# A nanobody against a Hyphomicrobiales ester cyclase

An aspartate sits in a loop of our target, an ester cyclase from Hyphomicrobiales, offering a negative charge to an approaching binder. Our binder is a nanobody, numbered sequentially along its chain, as is the target. All structures and binding changes here come from computation, not from laboratory measurement.

Target sequence: MSPTEVRDFAQRLMREVWEPYDHTALARFYHPDMIGHHRAQTLTLDDVRSRLQWDVQNFGASSYDIRDIVADEDKFAIRFIFSCSLLKAGTAFRTEVTYFYHLRDGRISAFWLLSDTDFDYRQHPE

Starting nanobody: EVQLVESGGGVVQPGGSLRLSCVASRILIEKLVIAWYRQTPGNQRDWLATINTYGGTRYADSVKGRFTVSRDNAKNTVYLQMNSLRPEDTALYYCRDMIKTYWGQGTLVTVSS

A model of the two together, with the target as the first chain:
């Protein structure tokens, strides 16, 4: 893919998967065997699906304020400010997030997630 | 069997308003996360807005400030209030349960200049 096409992919990923929390769109953007990385943990596509399913039920108002996208032919990084309310806890939450994504055959094969907080507001899904 | 039925579509001039309804059967709508999508022929359905079980709402940038999603539990209904309509808002509008991913049948909105 060209860098312009990769940038479009990144924007569509946010619009079609993450902003609506739509786990049914995952197959259009992710390989089934993709590996995610967050801290010392690896994440499968099933883990990503579970996070979206939790998010759709538990976040009140939320927003993604995209600050930067850096795109190459087979990879991109995206930096955004995520804000939400946690209706069960009655609190607001704001964090800066960076993802680094690898693409293979036009779909995500790996990602590395960095956020500026240690707190896991989703609680452990296990 | 659970069904979602959209209504309230029609023809309106640019700058006009419409309110769409999404009525649930066989389940309380307050237990659902309801989203609105729209679709033009040959394209994927575009997400517009969501209201969750706690009343929290989210909007796509393309409709923020013009569209408002709301819920009336007594009528088992979710609404999409559409203001300042533009020709590009012409589409088939769907409500969707985001938990079990059921779709309604759609209601057509035409904004003609």
């Amino acid at each position: 893919m060209s860098p312009t096409e990769v940038r479009d992919f990144a924007q569509r990923l946010m619009r079609e998967v993450w902003e609506p929390y739509d786990h049914t769109a995952l197959a259009r953007f992710y390989h089934p065997d993709m590996i995610g990385h967050h801290r010392a943990q690896t994440l499968t596509l099933d883990d990503v699906r579970s996070r979206l399913q939790w998010d759709v039920q538990n976040f009140g108002a939320s927003s993604y304020d995209i600050r930067d996208i850096v795109a190459d032919e087979d990879k991109f990084a995206i930096r955004f400010i995520f804000s939400c309310s946690l209706l069960k806890a009655g609190t607001a939450f704001r964090t800066e997030v960076t993802y680094f994504y690898h693409l293979r055959d036009g779909r995500i094969s790996a990602f590395w997630l960095l956020s500026d907080t240690d707190f896991d507001y989703r609680q452990h899904p296990e | 069997e659970v069904q979602l039925v959209e209504s309230g579509g029609g023809v309106v001039q640019p700058g006009g308003s419409l309110r769409l309804s999404c009525v649930a059967s066989r389940i309380l709508i307050e237990k659902l996360v309801i989203a609105w999508y729209r679709q033009t022929p040959g394209n994927q359905r575009d997400w517009l807005a969501t209201i969750n079980t706690y009343g929290g709402t989210r909007y796509a940038d393309s409709v923020k400030g013009r569209f408002t999603v709301s819920r009336d539990n007594a009528k088992n209904t979710v609404y999409l209030q559409m203001n300042s309509l533009r020709p590009e808002d012409t589409a088939l509008y769907y409500c969707r349960d985001m938990i079990k991913t059921y779709w309604g049948q759609g209601t057509l909105v035409t904004v003609s200049s």

That aspartate is target D22, and it forms a salt bridge with R96 in the binder's CDR3. The binder's CDR2 lies against target F59, L87 and Y21, while its framework residue W47 rests on target E19 and P20. Each candidate is built on, and compared with, the best design so far.

## Candidate 1: N52L

Binder N52, in CDR2, hydrogen-bonds to the backbone of target F59. Modeled with leucine here, the nanobody appears to bind far more weakly. No reliable pose emerges, but leucine cannot make that hydrogen bond, which may explain the loss.

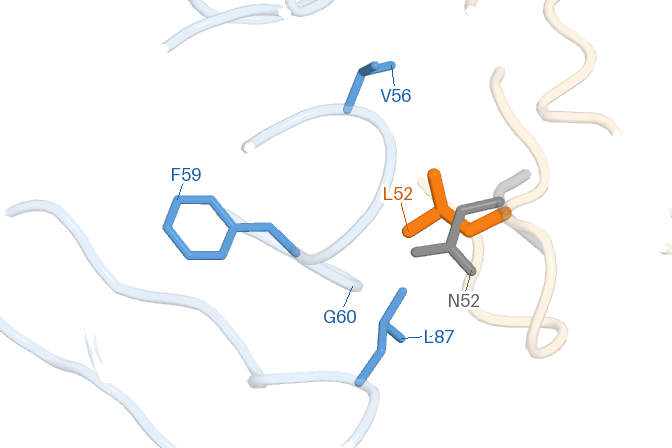
N52L near target V56, F59, G60 and L87, with the old side chain gray, the new one orange and target residues blue. The close-ups each come from a single predicted structure, whose polar contacts are dashed; the text follows the consensus of the predictions, so the two can differ.

## Candidate 2: V33Y/T101Y

Binder V33, in CDR1, grazes target V56 and Q57, and T101, in CDR3, rests on target T24. The computed outcome is strongly negative for binding. The model cannot place the binder with confidence; either large ring might crowd the interface.

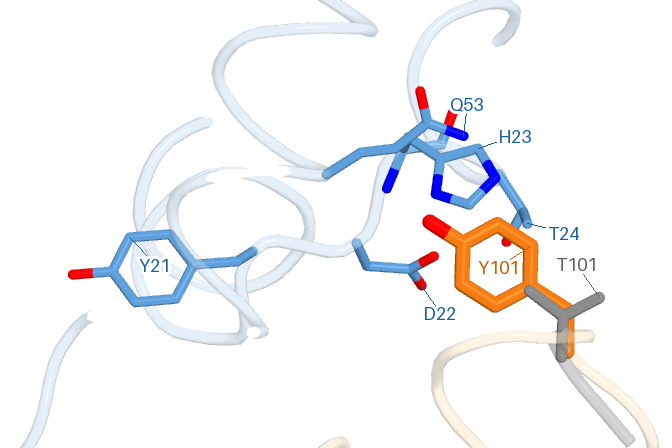
T101Y, laid onto the earlier design's pose, near target D22, H23 and T24.

## Candidate 3: T53Y/M98L

Binder T53, in CDR2, only brushes target Q57, while M98, in CDR3, lies against target D22 and V56. Predicted binding after these replacements is much weaker. With no trustworthy pose, we cannot tell whether the bulky tyrosine or the branched leucine is responsible.

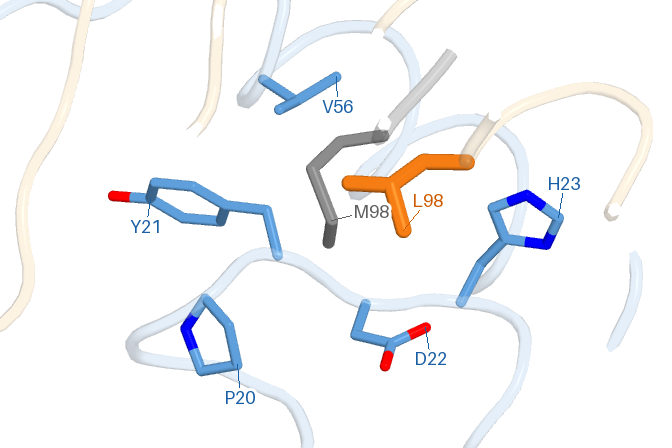
M98L near target P20, D22 and V56.

## Candidate 4: G56L

Binder G56, in CDR2, makes only faint contact with target G60 and L87. Once it becomes leucine, the binder is expected to grip more tightly. L56 packs against both residues, binder N52 gains a hydrogen bond to the target Q57 backbone, and binder R58 reaches target G60. The leucine probably fills a nonpolar space that glycine leaves empty. We carry G56L forward.

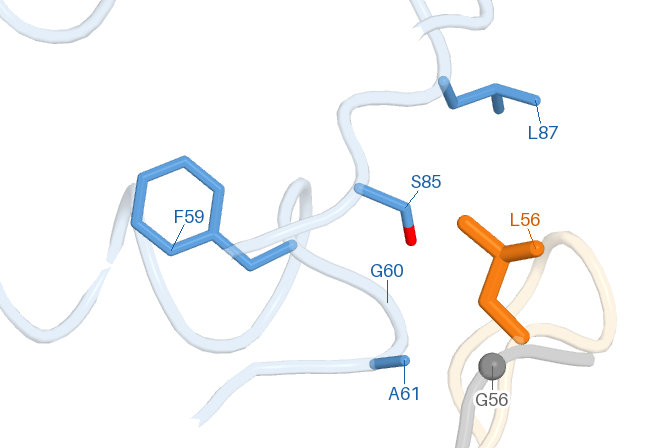
G56L near target G60 and L87.

## Candidate 5: R96K/T101G

Binder R96 pairs with target D22 and hydrogen-bonds to target T24, which binder T101 also touches. The model suggests these replacements make the binder more potent. K96 keeps both polar interactions, and G101 nearly lets go of T24. Binder T53 gains two hydrogen bonds to target Q57, although binder V33, M98 and I99 lose some packing. Smaller CDR3 side chains may let CDR2 settle closer. Both replacements stay, and neither can be credited alone.

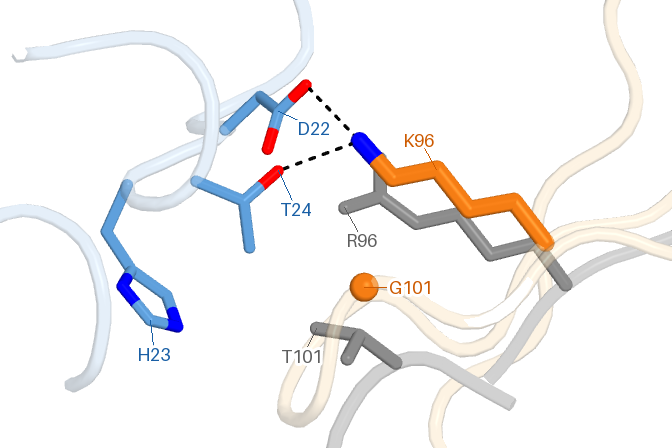
R96K/T101G near target D22, H23 and T24.

## Candidate 6: N52A/R58Q/M98T

Binder N52 now bonds to the backbone of target V56 and Q57. R58, in CDR2, bonds to the backbone of target E19 and P20 and lies on Y21 and G60, while binder M98 covers target P20 and D22. This form is predicted to grip far less tightly. Q58 and T98 make hydrogen bonds of their own, but A52 merely touches target V56, and binder T53 loses part of its hold on Q57. The new bonds apparently cannot make up for that disruption.

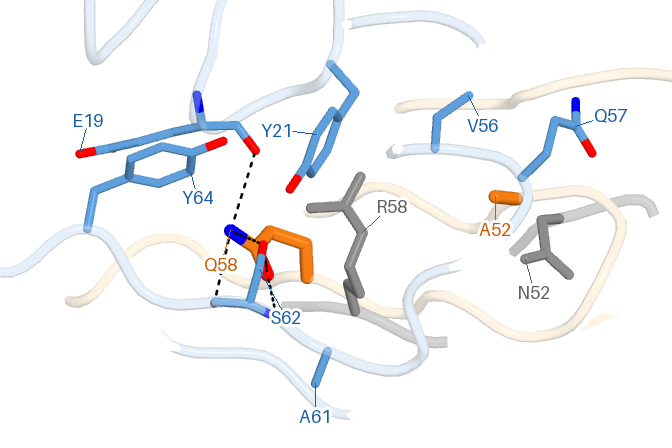
R58Q and N52A near target E19, Y21, V56, Q57 and S62.

## Candidate 7: M98R/I99K

Binder M98 rests on target P20 and D22, and the backbone of its neighbor I99 bonds to target H23. In the model, the pair appears to impair binding severely. R98 adds a salt bridge to D22 and bonds to the target backbone, while K99 scarcely reaches H23. The contacts do not clearly explain the drop, though extra positive charges near binder K96 may repel one another.

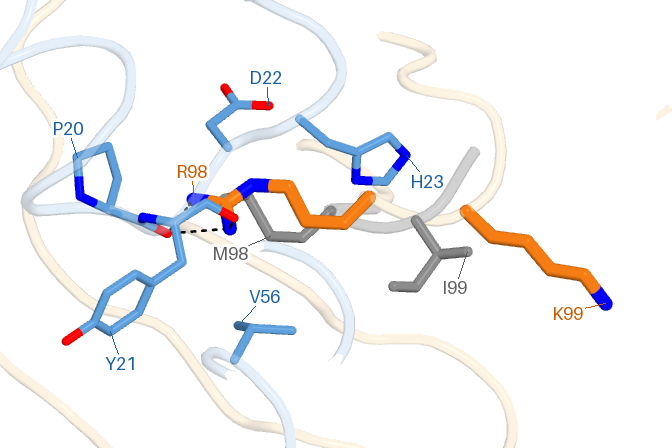
M98R/I99K near target P20, Y21, D22 and H23.

## Candidate 8: V33I/Y54H/T57I

Binder V33 touches target V56. In CDR2, Y54 lies against target Q57 and L87, and T57 has no consistent partner. The calculation comes out positive for binding. I33 reaches both V56 and Q57, H54 keeps only Q57, and I57 still has no partner. The backbone of binder M98 also gains a bond to target H23. Isoleucine's extra carbon may improve the fit, but its effect is not isolated. All three replacements are kept.

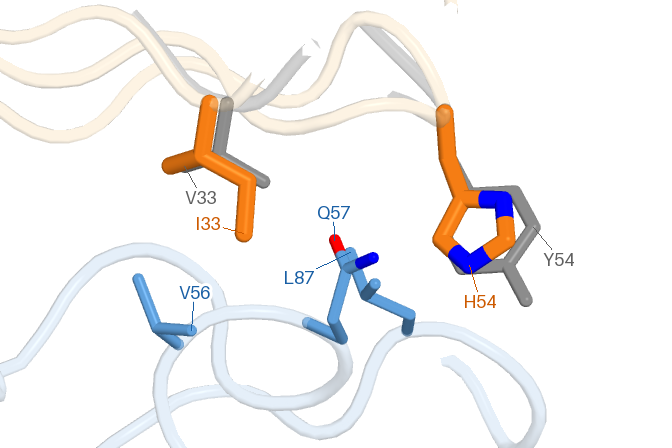
V33I and Y54H near target V56, Q57 and L87.

## Candidate 9: I33V/H54E/K96R

Binder I33 contacts target V56 and Q57, H54 contacts Q57, and K96 holds target D22 and T24. Modeled binding afterward is much weaker. R96 preserves its polar contacts, but V33 loses V56 and E54 moves to target L87, a poor neighbor for a charge. Binder N52 and T53 lose hydrogen bonds to target V56 and Q57, so the damage probably lies there.

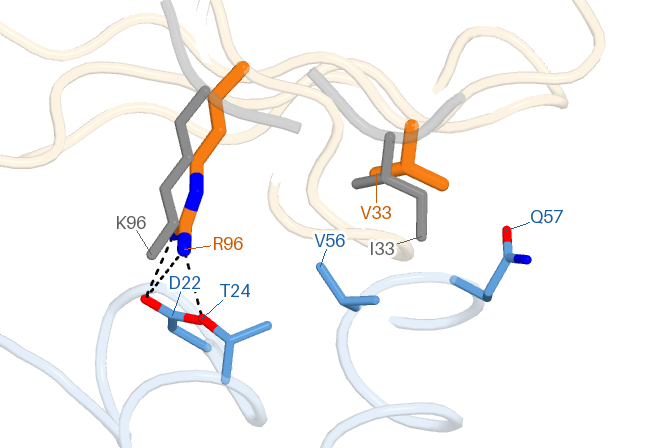
K96R and I33V near target D22, T24, V56 and Q57.

## Candidate 10: L56K/R58Y

Binder L56 sits against target G60 and L87. Binder R58 lies on target Y21 and G60 and hydrogen-bonds to S62 and the E19 backbone. With both replaced, the binder is expected to hold on far more loosely. K56 retains only L87, and Y58 packs well but makes neither hydrogen bond. Lost polar anchoring and a charge beside a leucine could both contribute.

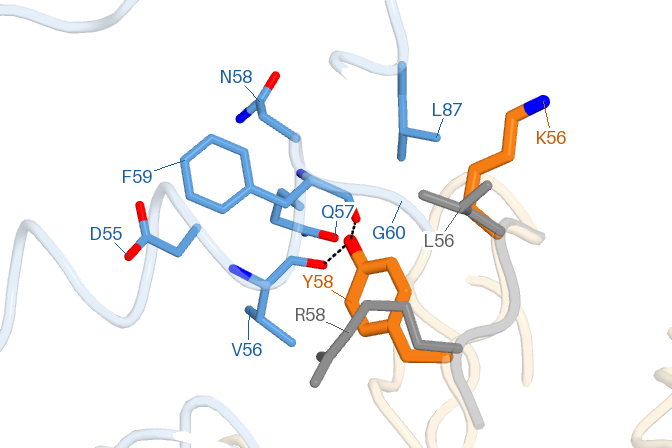
R58Y and L56K near target V56, G60 and L87.

## Candidate 11: M98Q/I99L/G101L

Binder M98 covers target P20 and D22, the backbones of M98 and I99 bond to target H23, and G101 skims target T24. These replacements may leave the binder much less potent, according to the model. Q98 trades packing on P20 for a hydrogen bond and loses H23, while the leucines pack against H23 and T24. The added bulk may hold CDR3 in a poorer position.

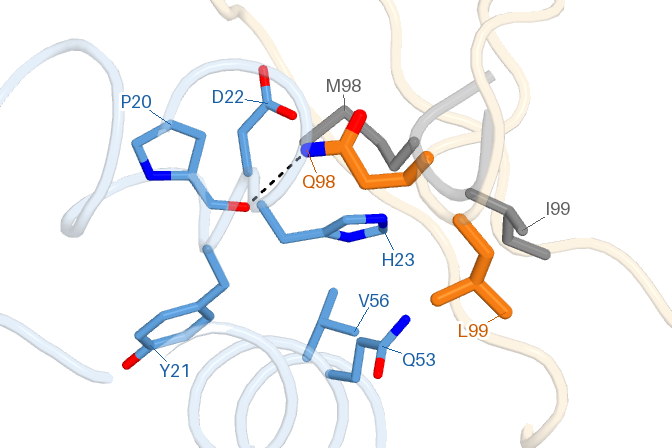
M98Q/I99L near target P20, D22 and H23.

## Candidate 12: R58I

Binder R58 spans target E19, Y21, G60 and S62. The isoleucine form grips less tightly in the prediction. I58 still packs on Y21 and G60 but cannot bond to E19 or S62. Because this replacement stands alone, it suggests that arginine's polar tip matters.

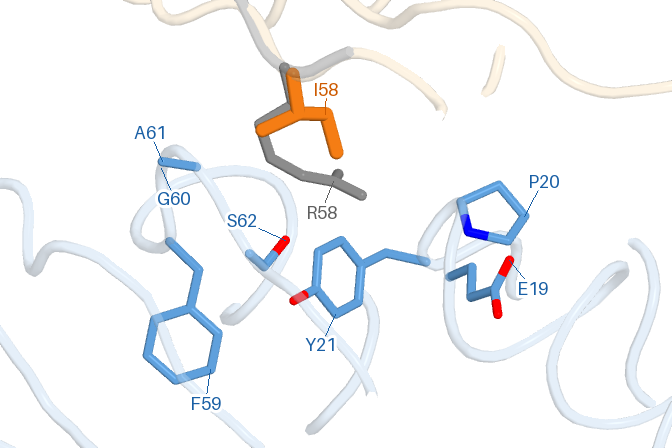
R58I near target E19, Y21, G60 and S62.

## Candidate 13: T53N/R58L

Binder T53 bonds to target Q57 through both backbone and side chain, and R58 bonds to target E19 and S62. As modeled, the pair appears to weaken binding greatly. N53 hardly meets Q57, and L58 only packs, on target Y21 and A61. Binder Y37 gains a bond to target D22, which seems too little to offset two lost anchors.

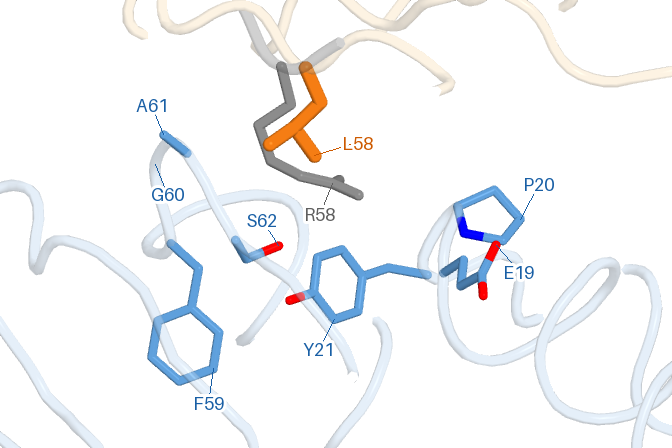
R58L near target E19, Y21, A61 and S62.

## Candidate 14: I33V/L56S/K96N

Binder I33 packs against target V56 and Q57, L56 against G60 and L87, and K96 holds target D22 and T24. The computed effect on binding is sharply negative. The pose shifts: V33 lands on target S63, and S56 and N96 find no lasting contact. Removing nonpolar packing and the salt bridge together probably unseats the binder.

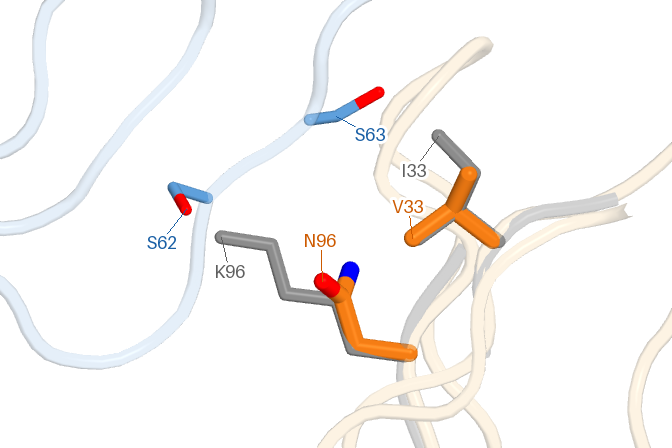
I33V and K96N, with the old binder laid onto the new pose, and target S62 and S63.

## Candidate 15: I33F/R58P

Binder I33 fits against target V56 and Q57, while R58 runs from target E19 to S62. Predicted binding after the change is far weaker. No dependable pose results. Phenylalanine may be too large, as tyrosine may have been here, and proline removes hydrogen bonds while constraining the backbone.

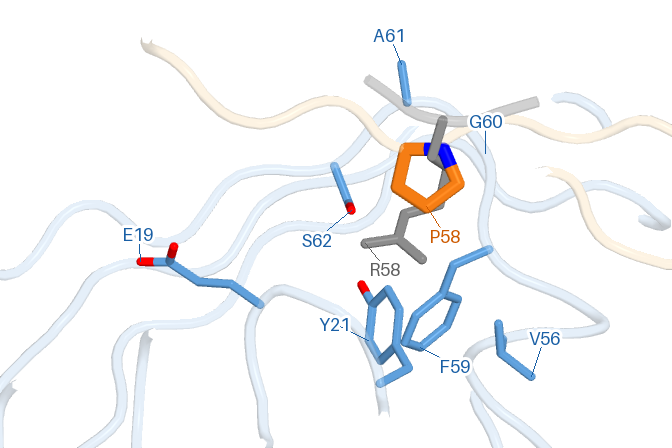
R58P near target E19, Y21, G60 and S62.

## Candidate 16: R58M

Binder R58 combines packing on target Y21 and G60 with bonds to E19 and S62. Once it becomes methionine, the binder is expected to grip more loosely. M58 keeps only Y21, and binder M98 slips off target P20. As with isoleucine, a nonpolar chain seems unable to substitute for arginine's charged tip.

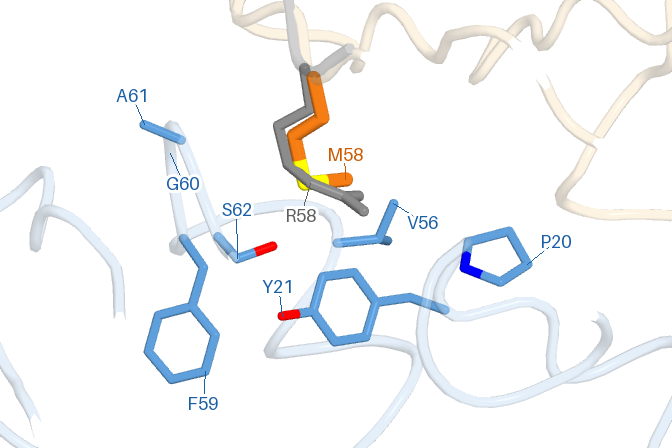
R58M near target Y21, G60 and S62.

## The final design

Candidate 8 is the best overall. It carries V33I/Y54H/G56L/T57I/R96K/T101G, has a confidently modeled interface, and is predicted to bind far better than the starting nanobody.

Final sequence: EVQLVESGGGVVQPGGSLRLSCVASRILIEKLIIAWYRQTPGNQRDWLATINTHGLIRYADSVKGRFTVSRDNAKNTVYLQMNSLRPEDTALYYCKDMIKGYWGQGTLVTVSS

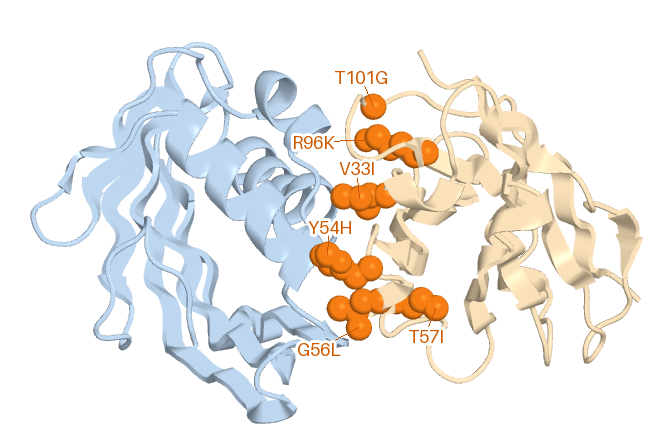
The whole final complex, with the target pale blue, the binder pale orange and the side chains that differ from the start as orange spheres.

## What this target wants from a binder

The predictions favor a positive side chain at binder position 96 for target D22 and T24; lysine and arginine both make these contacts. Binder M98 and I99 extend this patch through backbone bonds to target H23, and W47 covers target E19 and P20.

Around target V56 and Q57, they favor small hydrogen-bonding side chains, binder N52 and T53, flanked by I33 and H54. Leucine at binder position 56 suits target G60 and L87. Arginine at binder position 58 supplies both length for packing on target Y21 and a polar tip for E19 and S62.

Single replacements argue against leucine at binder position 52 and nonpolar side chains at 58. Combined replacements suggest, less firmly, avoiding aromatic rings at 33 and 53, bulk at 101, and extra positive charge at 98 and 99.